Substitutions in a minibinder against a Bacillota Impact N-terminal domain-containing protein

The target is an Impact N-terminal domain-containing protein from Bacillota: MPKLKNDIEHSIEIKKSKFITYLHKTSSEEEAKEFLKLVRKAHPDARHACTAMVIGSVVRSNDDGEPAGTAGHPMLDVLLGAQMNDILAVVVRYFGGTLLGKGGLVRAYSSSVRLALEQATLVDELVLKKYRILFDYSLIGKLDAFFKIRNIEVIEKQYEEQVIYYFCSKEDISTLLKETTSGNIEIEYLEDVICEAELVLNGG

The starting minibinder is: MMTIEELLELMRRTYNRLSEIGMALVEMAEEAEEEGAPEEDVNFIFELLRMYFGARFALFMLYIRFRAFIRRWDERNR

Predicted complex (target, then binder):
Amino acid sequence: MPKLKNDIEHSIEIKKSKFITYLHKTSSEEEAKEFLKLVRKAHPDARHACTAMVIGSVVRSNDDGEPAGTAGHPMLDVLLGAQMNDILAVVVRYFGGTLLGKGGLVRAYSSSVRLALEQATLVDELVLKKYRILFDYSLIGKLDAFFKIRNIEVIEKQYEEQVIYYFCSKEDISTLLKETTSGNIEIEYLEDVICEAELVLNGG
Amino acid sequence: MMTIEELLELMRRTYNRLSEIGMALVEMAEEAEEEGAPEEDVNFIFELLRMYFGARFALFMLYIRFRAFIRRWDERNR
Repeated sequence: MPKLKNDIEHSIEIKKSKFITYLHKTSSEEEAKEFLKLVRKAHPDARHACTAMVIGSVVRSNDDGEPAGTAGHPMLDVLLGAQMNDILAVVVRYFGGTLLGKGGLVRAYSSSVRLALEQATLVDELVLKKYRILFDYSLIGKLDAFFKIRNIEVIEKQYEEQVIYYFCSKEDISTLLKETTSGNIEIEYLEDVICEAELVLNGG
Repeated sequence: MMTIEELLELMRRTYNRLSEIGMALVEMAEEAEEEGAPEEDVNFIFELLRMYFGARFALFMLYIRFRAFIRRWDERNR
């Protein structure tokens, strides 16, 4: 499930009302509540700081005095539709003199969160296996090609008596490495690594 | 027979298709208010929206719980 890479602030205007959206990366409901306090402090004159959150198993929303069902649920629906996790959305509205009606509010709150997400860089968490391999210098070209074809990034290269590469892979490729090198390779599993990989959304 | 990967993708597409219903209901509510429809009709559209949000949440939980199950299954039956 995707997560934010970084927090986002984004605003839109609908019928002269301003909607300011904060998307906050957090894995703790308690921290999310502290962030909401900061947003309220930054907007002392706003009547509403509407929220939606998906944090682990916690799925909540709050209209914060807007008409029932017009803010929190529309915001939450957008987060769920994007399959977001570890996120708090806060939308503050400043009335601009033109009433939107309940249907207009539903659209405005959902659009506020959706448009803010479109500005965000999203990541996904992967569990990879980290390996160290040792091999002779004569195999550099062959192994560089092997890793390039498989889109495996070599994290670190060391050039000692033998060549040492560190890399992470989702799959166990040790059999393929042994075949490619005719067994002239030492392969060591080191640990599992959790990494964040940016999601490329439909052309970017 | 459908593979596990195909079933997960079907669940994801089904979840996303519900978004079209949600957008249509919002549009209906907005148009009804702008056209001055009776308050009872506008309220009924909002009742449908509430039911829609409930259905989205239920399908979301199904998808998440199924993904967690598959991950545990793959780990056990490598």

All structures and effects on binding described here are computed, reflecting a prediction model's assessment of the interface rather than any measurement.

The first step takes the starting design as the reference, meaning the best design so far, and makes the substitution N43Y. N43, in the binder's second helix, only grazes the target's K102. The variant ranks lower. Its position on the target is uncertain, and so slight an original contact does not explain the loss.

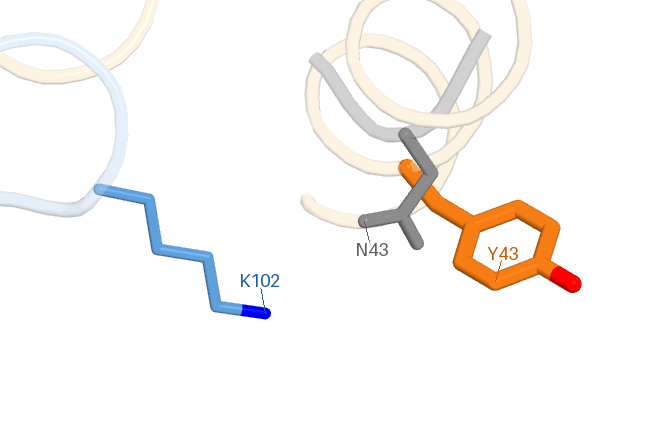
Binder substitution N43Y beside target K102, with the old side chain in gray, the new one in orange and the target residue in blue. Each close-up shows one of several predicted models, with close polar atoms joined by dashes; only those that persist from model to model count as bonds in the text.

Y52K+R67K alters two positions in helix 2. Y52 lies against the target's D77 and hydrogen-bonds to it, while R67 just reaches the target's M1. The pair is predicted to weaken binding, and no reliable bound arrangement emerges. Lysine might seem a natural partner for aspartate, but the complementary charge brings no net benefit here. Either substitution, or both, could be responsible.

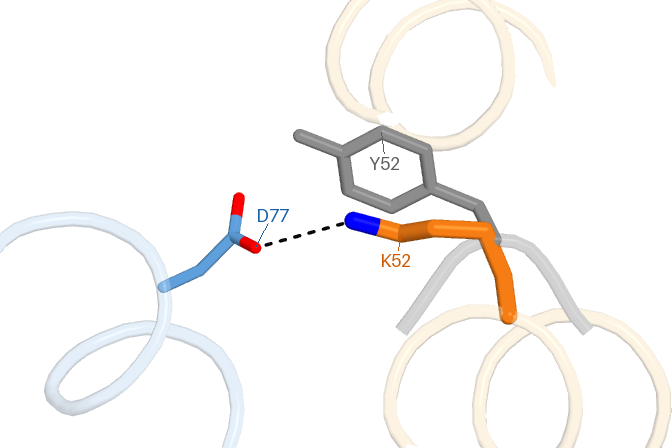
Binder substitution Y52K beside target D77.

E33K reverses a charge in helix 1. E33 rests against the target's loop residues G101 and K102 and hydrogen-bonds to the backbone of K102 and G103. Computed binding goes down sharply, leaving no dependable picture of the complex. A carboxylate can accept hydrogen bonds from backbone NH groups, whereas lysine cannot, and the new positive charge may also be repelled by K102.

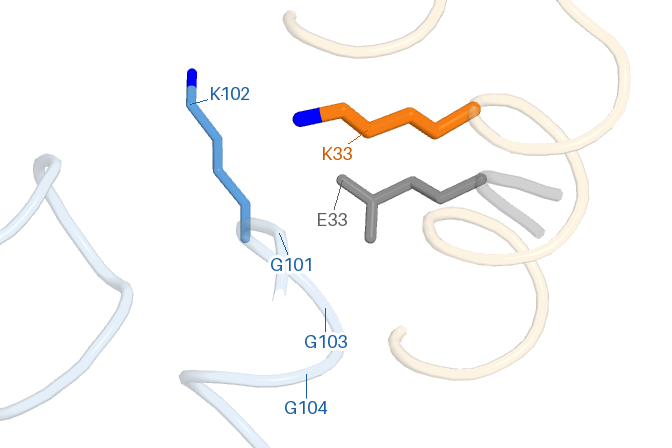
Binder substitution E33K with target G101, K102, G103 and G104.

In helix 2, F60L replaces a ring that contacts the target's M1 and L80. The substitution is predicted to destabilize the complex. The leucine's contacts cannot be assigned with confidence, but it probably covers this nonpolar patch less fully than the larger phenylalanine does.

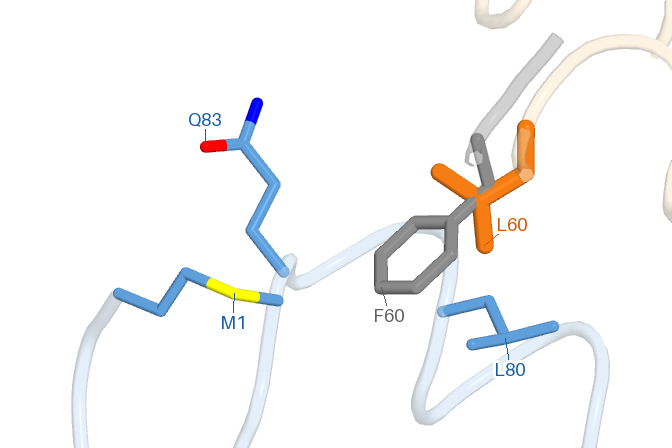
Binder substitution F60L with target M1, L80 and Q83.

E33P returns to the glutamate that engages the backbone of the target's K102 and G103. This variant ranks lower, though by less than E33K, and its placement is also unresolved. Proline offers no side-chain acceptor and may distort the helix. The lost backbone hydrogen bonds are a plausible common cause, with charge reversal perhaps adding to the penalty for lysine.

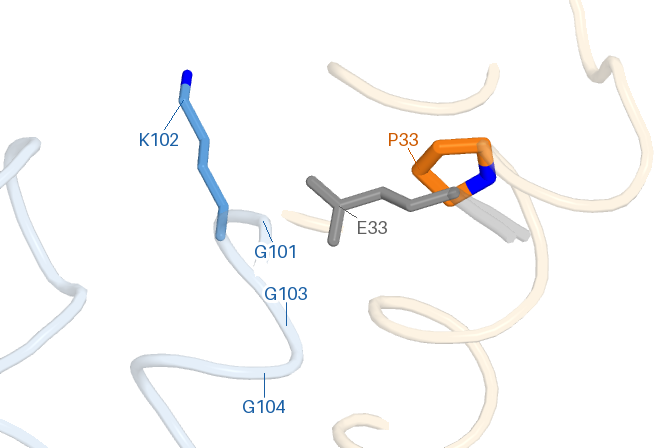
Binder substitution E33P with target G101, K102, G103 and G104.

F46H changes a helix 2 residue that sits against the target's K102 and V106. It is expected to reduce affinity greatly, and the model finds no convincing way to seat the variant. Valine and the hydrocarbon stem of lysine offer a nonpolar surface, which likely suits phenylalanine better than the smaller, more polar histidine.

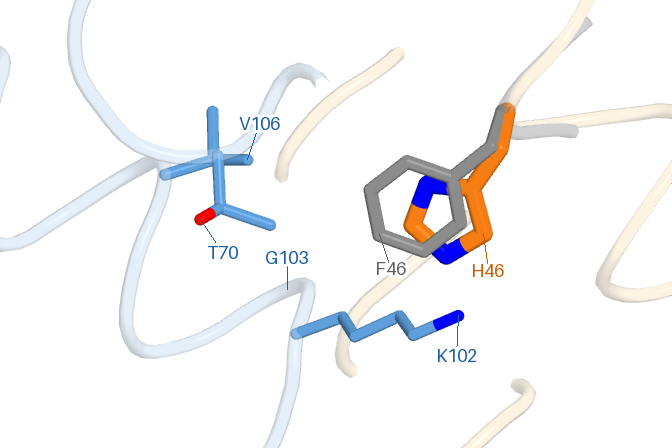
Binder substitution F46H, overlaid on the reference pose, with target T70, K102, G103 and V106.

The next step is V26D in helix 1, where valine touches the target's V106 and R107. The variant ranks far lower and yields no trustworthy contacts. Despite the nearby arginine, the short aspartate may hold its charge too close to V106, where shedding water would be costly. Aspartate is also a poor helix former.

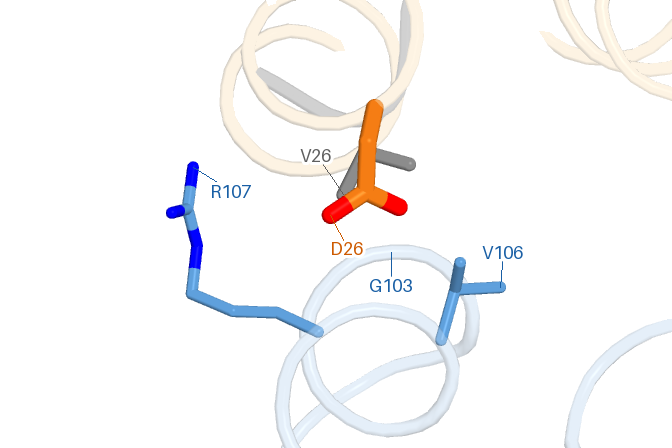
Binder substitution V26D, overlaid on the reference pose, with target G103, V106 and R107.

M11Y, again made in the starting design, replaces a helix 1 methionine that has no consistent contact with the target. Computed binding goes up sharply, and the variant becomes the reference. Y11 hydrogen-bonds to the backbone of the target's L80 and leans against Q83. The binder's Y15 leaves L80 and bonds to the backbone of the target's D77, while the binder's E34 loses its salt bridge to the target's K15. The gain probably arises because tyrosine gives an unused position both a broad packing surface and a hydroxyl that reaches the target's main chain.

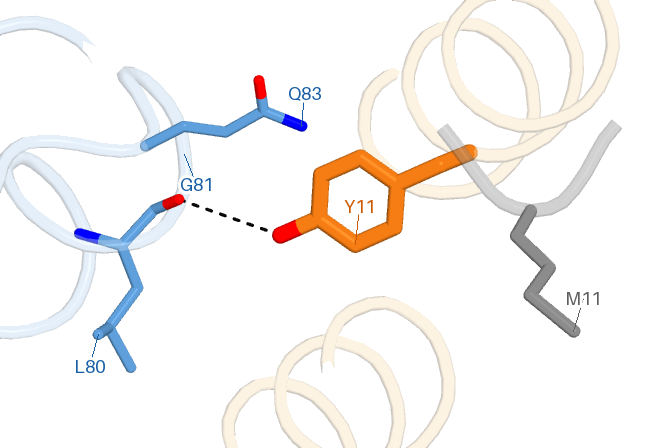
Binder substitution M11Y with target L80, G81 and Q83.

R50Q alters a helix 2 arginine that likewise lacks a steady partner on the target. It is predicted to strengthen binding and is carried forward. Q50 fits against the target's G69 and hydrogen-bonds both to that residue's backbone and to H73. Nearby, the binder's L49 takes over from V26 in contacting the target's V106. A shorter, neutral amide, able to donate and accept hydrogen bonds, appears to suit this site better than a long cation.

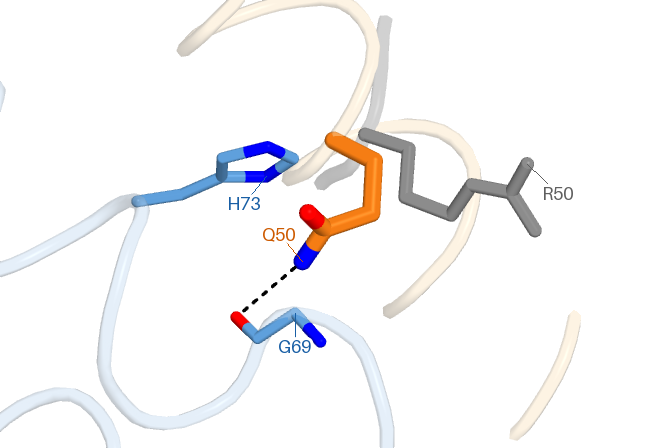
Binder substitution R50Q with target G69 and H73.

A29L enlarges a helix 1 side chain that only brushes the target's G103. The substitution is predicted to stabilize the complex and joins the reference. L29 settles against the target's K102 and G103, although the binder's E30 loses touch with G104. Glycine leaves the target's backbone exposed, and leucine plausibly fills space over it that alanine leaves empty.

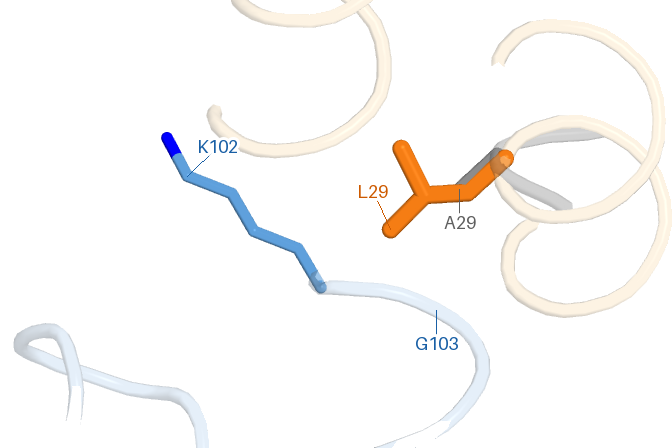
Binder substitution A29L with target K102 and G103.

F53Q exchanges a helix 2 ring that, in the current reference, spans the target's H73, P74, D77 and V106. Computed binding drops steeply. Q53 keeps only the contact with H73, and the binder's Y15 and Q50 lose their hydrogen bonds to the target backbone at D77 and G69. The ring thus seems to supply packing of its own while also holding other groups in register.

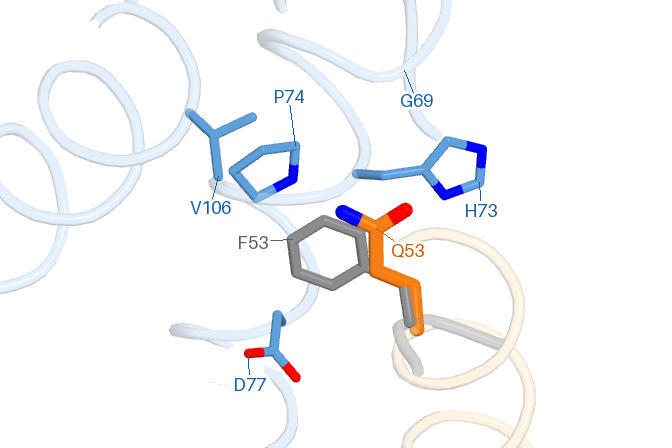
Binder substitution F53Q with target G69, H73, P74, D77 and V106.

F66I changes another helix 2 phenylalanine, one without any lasting target contact. Predicted binding is essentially unchanged, and the reference stands. I66 also stays clear of the target. Contacts shift a little elsewhere, with the binder's E30 no longer packing against the target's R107, but position 66 appears to contribute little to recognition.

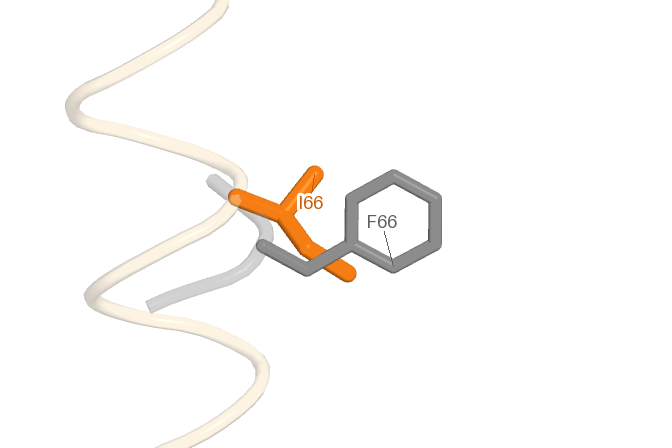
Binder substitution F66I, with no target residue near enough to be drawn.

L8D+R56V involves both helices. L8 in helix 1 contacts the target's Q83, and R56 in helix 2 lies against the target's D77 and forms a salt bridge with it. Together the substitutions are expected to enhance affinity, and both enter the reference. D8 makes a backbone hydrogen bond with Q83, and V56 meets the target's L80. Around D77, the binder's Y52 gains a hydrogen bond and Y15 trades its backbone bond for packing, while V26 replaces F53 against the target's V106. Nonpolar contact at L80 and the rearranged tyrosines may outweigh the lost salt bridge, but neither substitution can be credited alone.

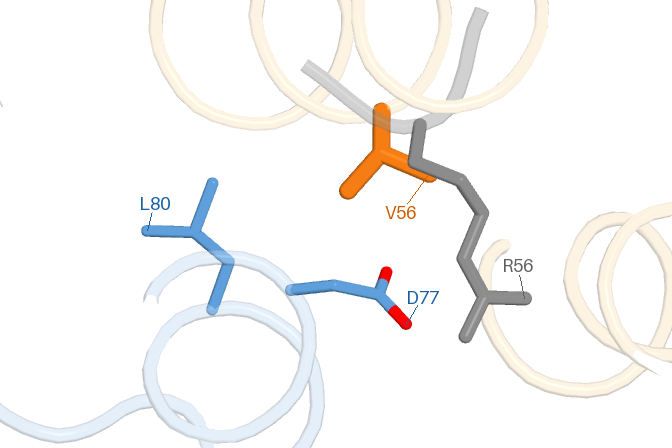
Binder substitution R56V with target D77 and L80.

Y52I replaces the helix 2 tyrosine that touches and hydrogen-bonds to the target's D77. The variant ranks about level with the reference and is not retained. I52 has no regular target partner, and the binder's V26 slips away from the target's V106. The Y52 hydrogen bond therefore looks dispensable in this background, which cautions against blaming the Y52K+R67K result simply on its loss.

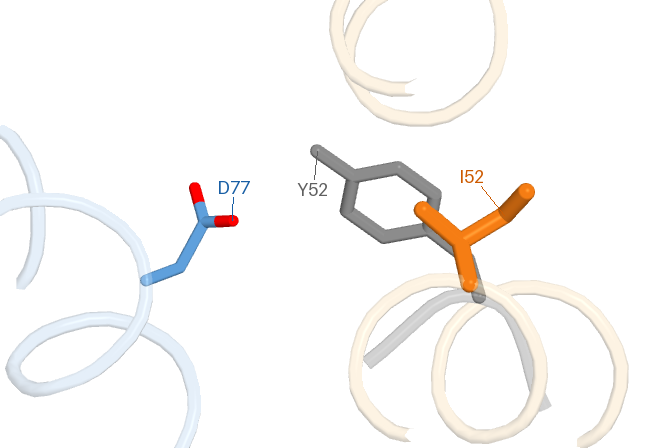
Binder substitution Y52I beside target D77.

V26E revisits the helix 1 valine lying against the target's V106 and R107. Computed binding holds about steady, so valine stays. E26 maintains contact with V106 but brings its charge near the target's like-charged D77. Glutamate's extra methylene may allow packing that aspartate cannot provide, while carrying the carboxylate farther out. V26D was made in the starting design, however, so the intervening substitutions could also account for the difference.

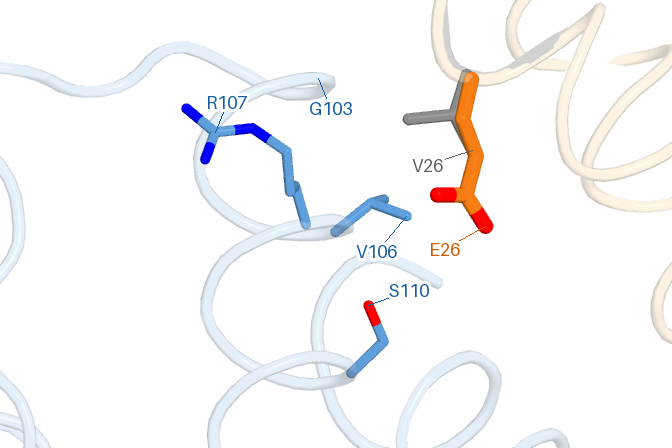
Binder substitution V26E with target G103, V106, R107 and S110.

The best design overall carries L8D+M11Y+A29L+R50Q+R56V, ranks far higher than the start and has a confidently predicted interface. Its sequence is: MMTIEELDELYRRTYNRLSEIGMALVEMLEEAEEEGAPEEDVNFIFELLQMYFGAVFALFMLYIRFRAFIRRWDERNR

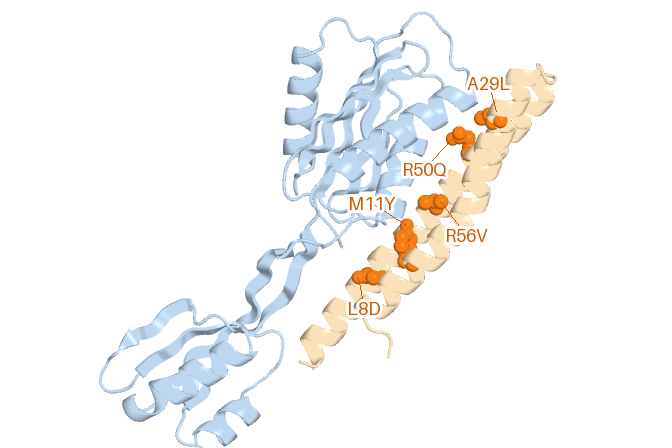
The whole final complex, with the target in pale blue, the binder in pale orange and the side chains that differ from the start as orange spheres.

Against this target, the predictions favor a binder that combines hydrogen bonds to exposed backbone with close nonpolar packing. The preferred polar groups are a tyrosine at binder position 11 for the target's L80 backbone, a glutamate at 33 for the backbone of K102 and G103, and a glutamine at 50 for G69 and H73. Packing is best served by leucine at 29 over the target's K102 and G103, and by phenylalanines at 46 against K102, at 53 across H73, P74 and D77, and at 60 against M1 and L80. Aspartate at 8 and valine at 56 are favored as a pair, with no apparent need for a salt bridge to the target's D77.

The predictions disfavor lysine or proline at binder position 33, the smaller or more polar replacements tried at 46, 53 and 60, aspartate at 26, tyrosine at 43, and lysines at 52 and 67 together. Isoleucine at 52 or 66 and glutamate at 26 are tolerated in the later designs but bring no computed gain.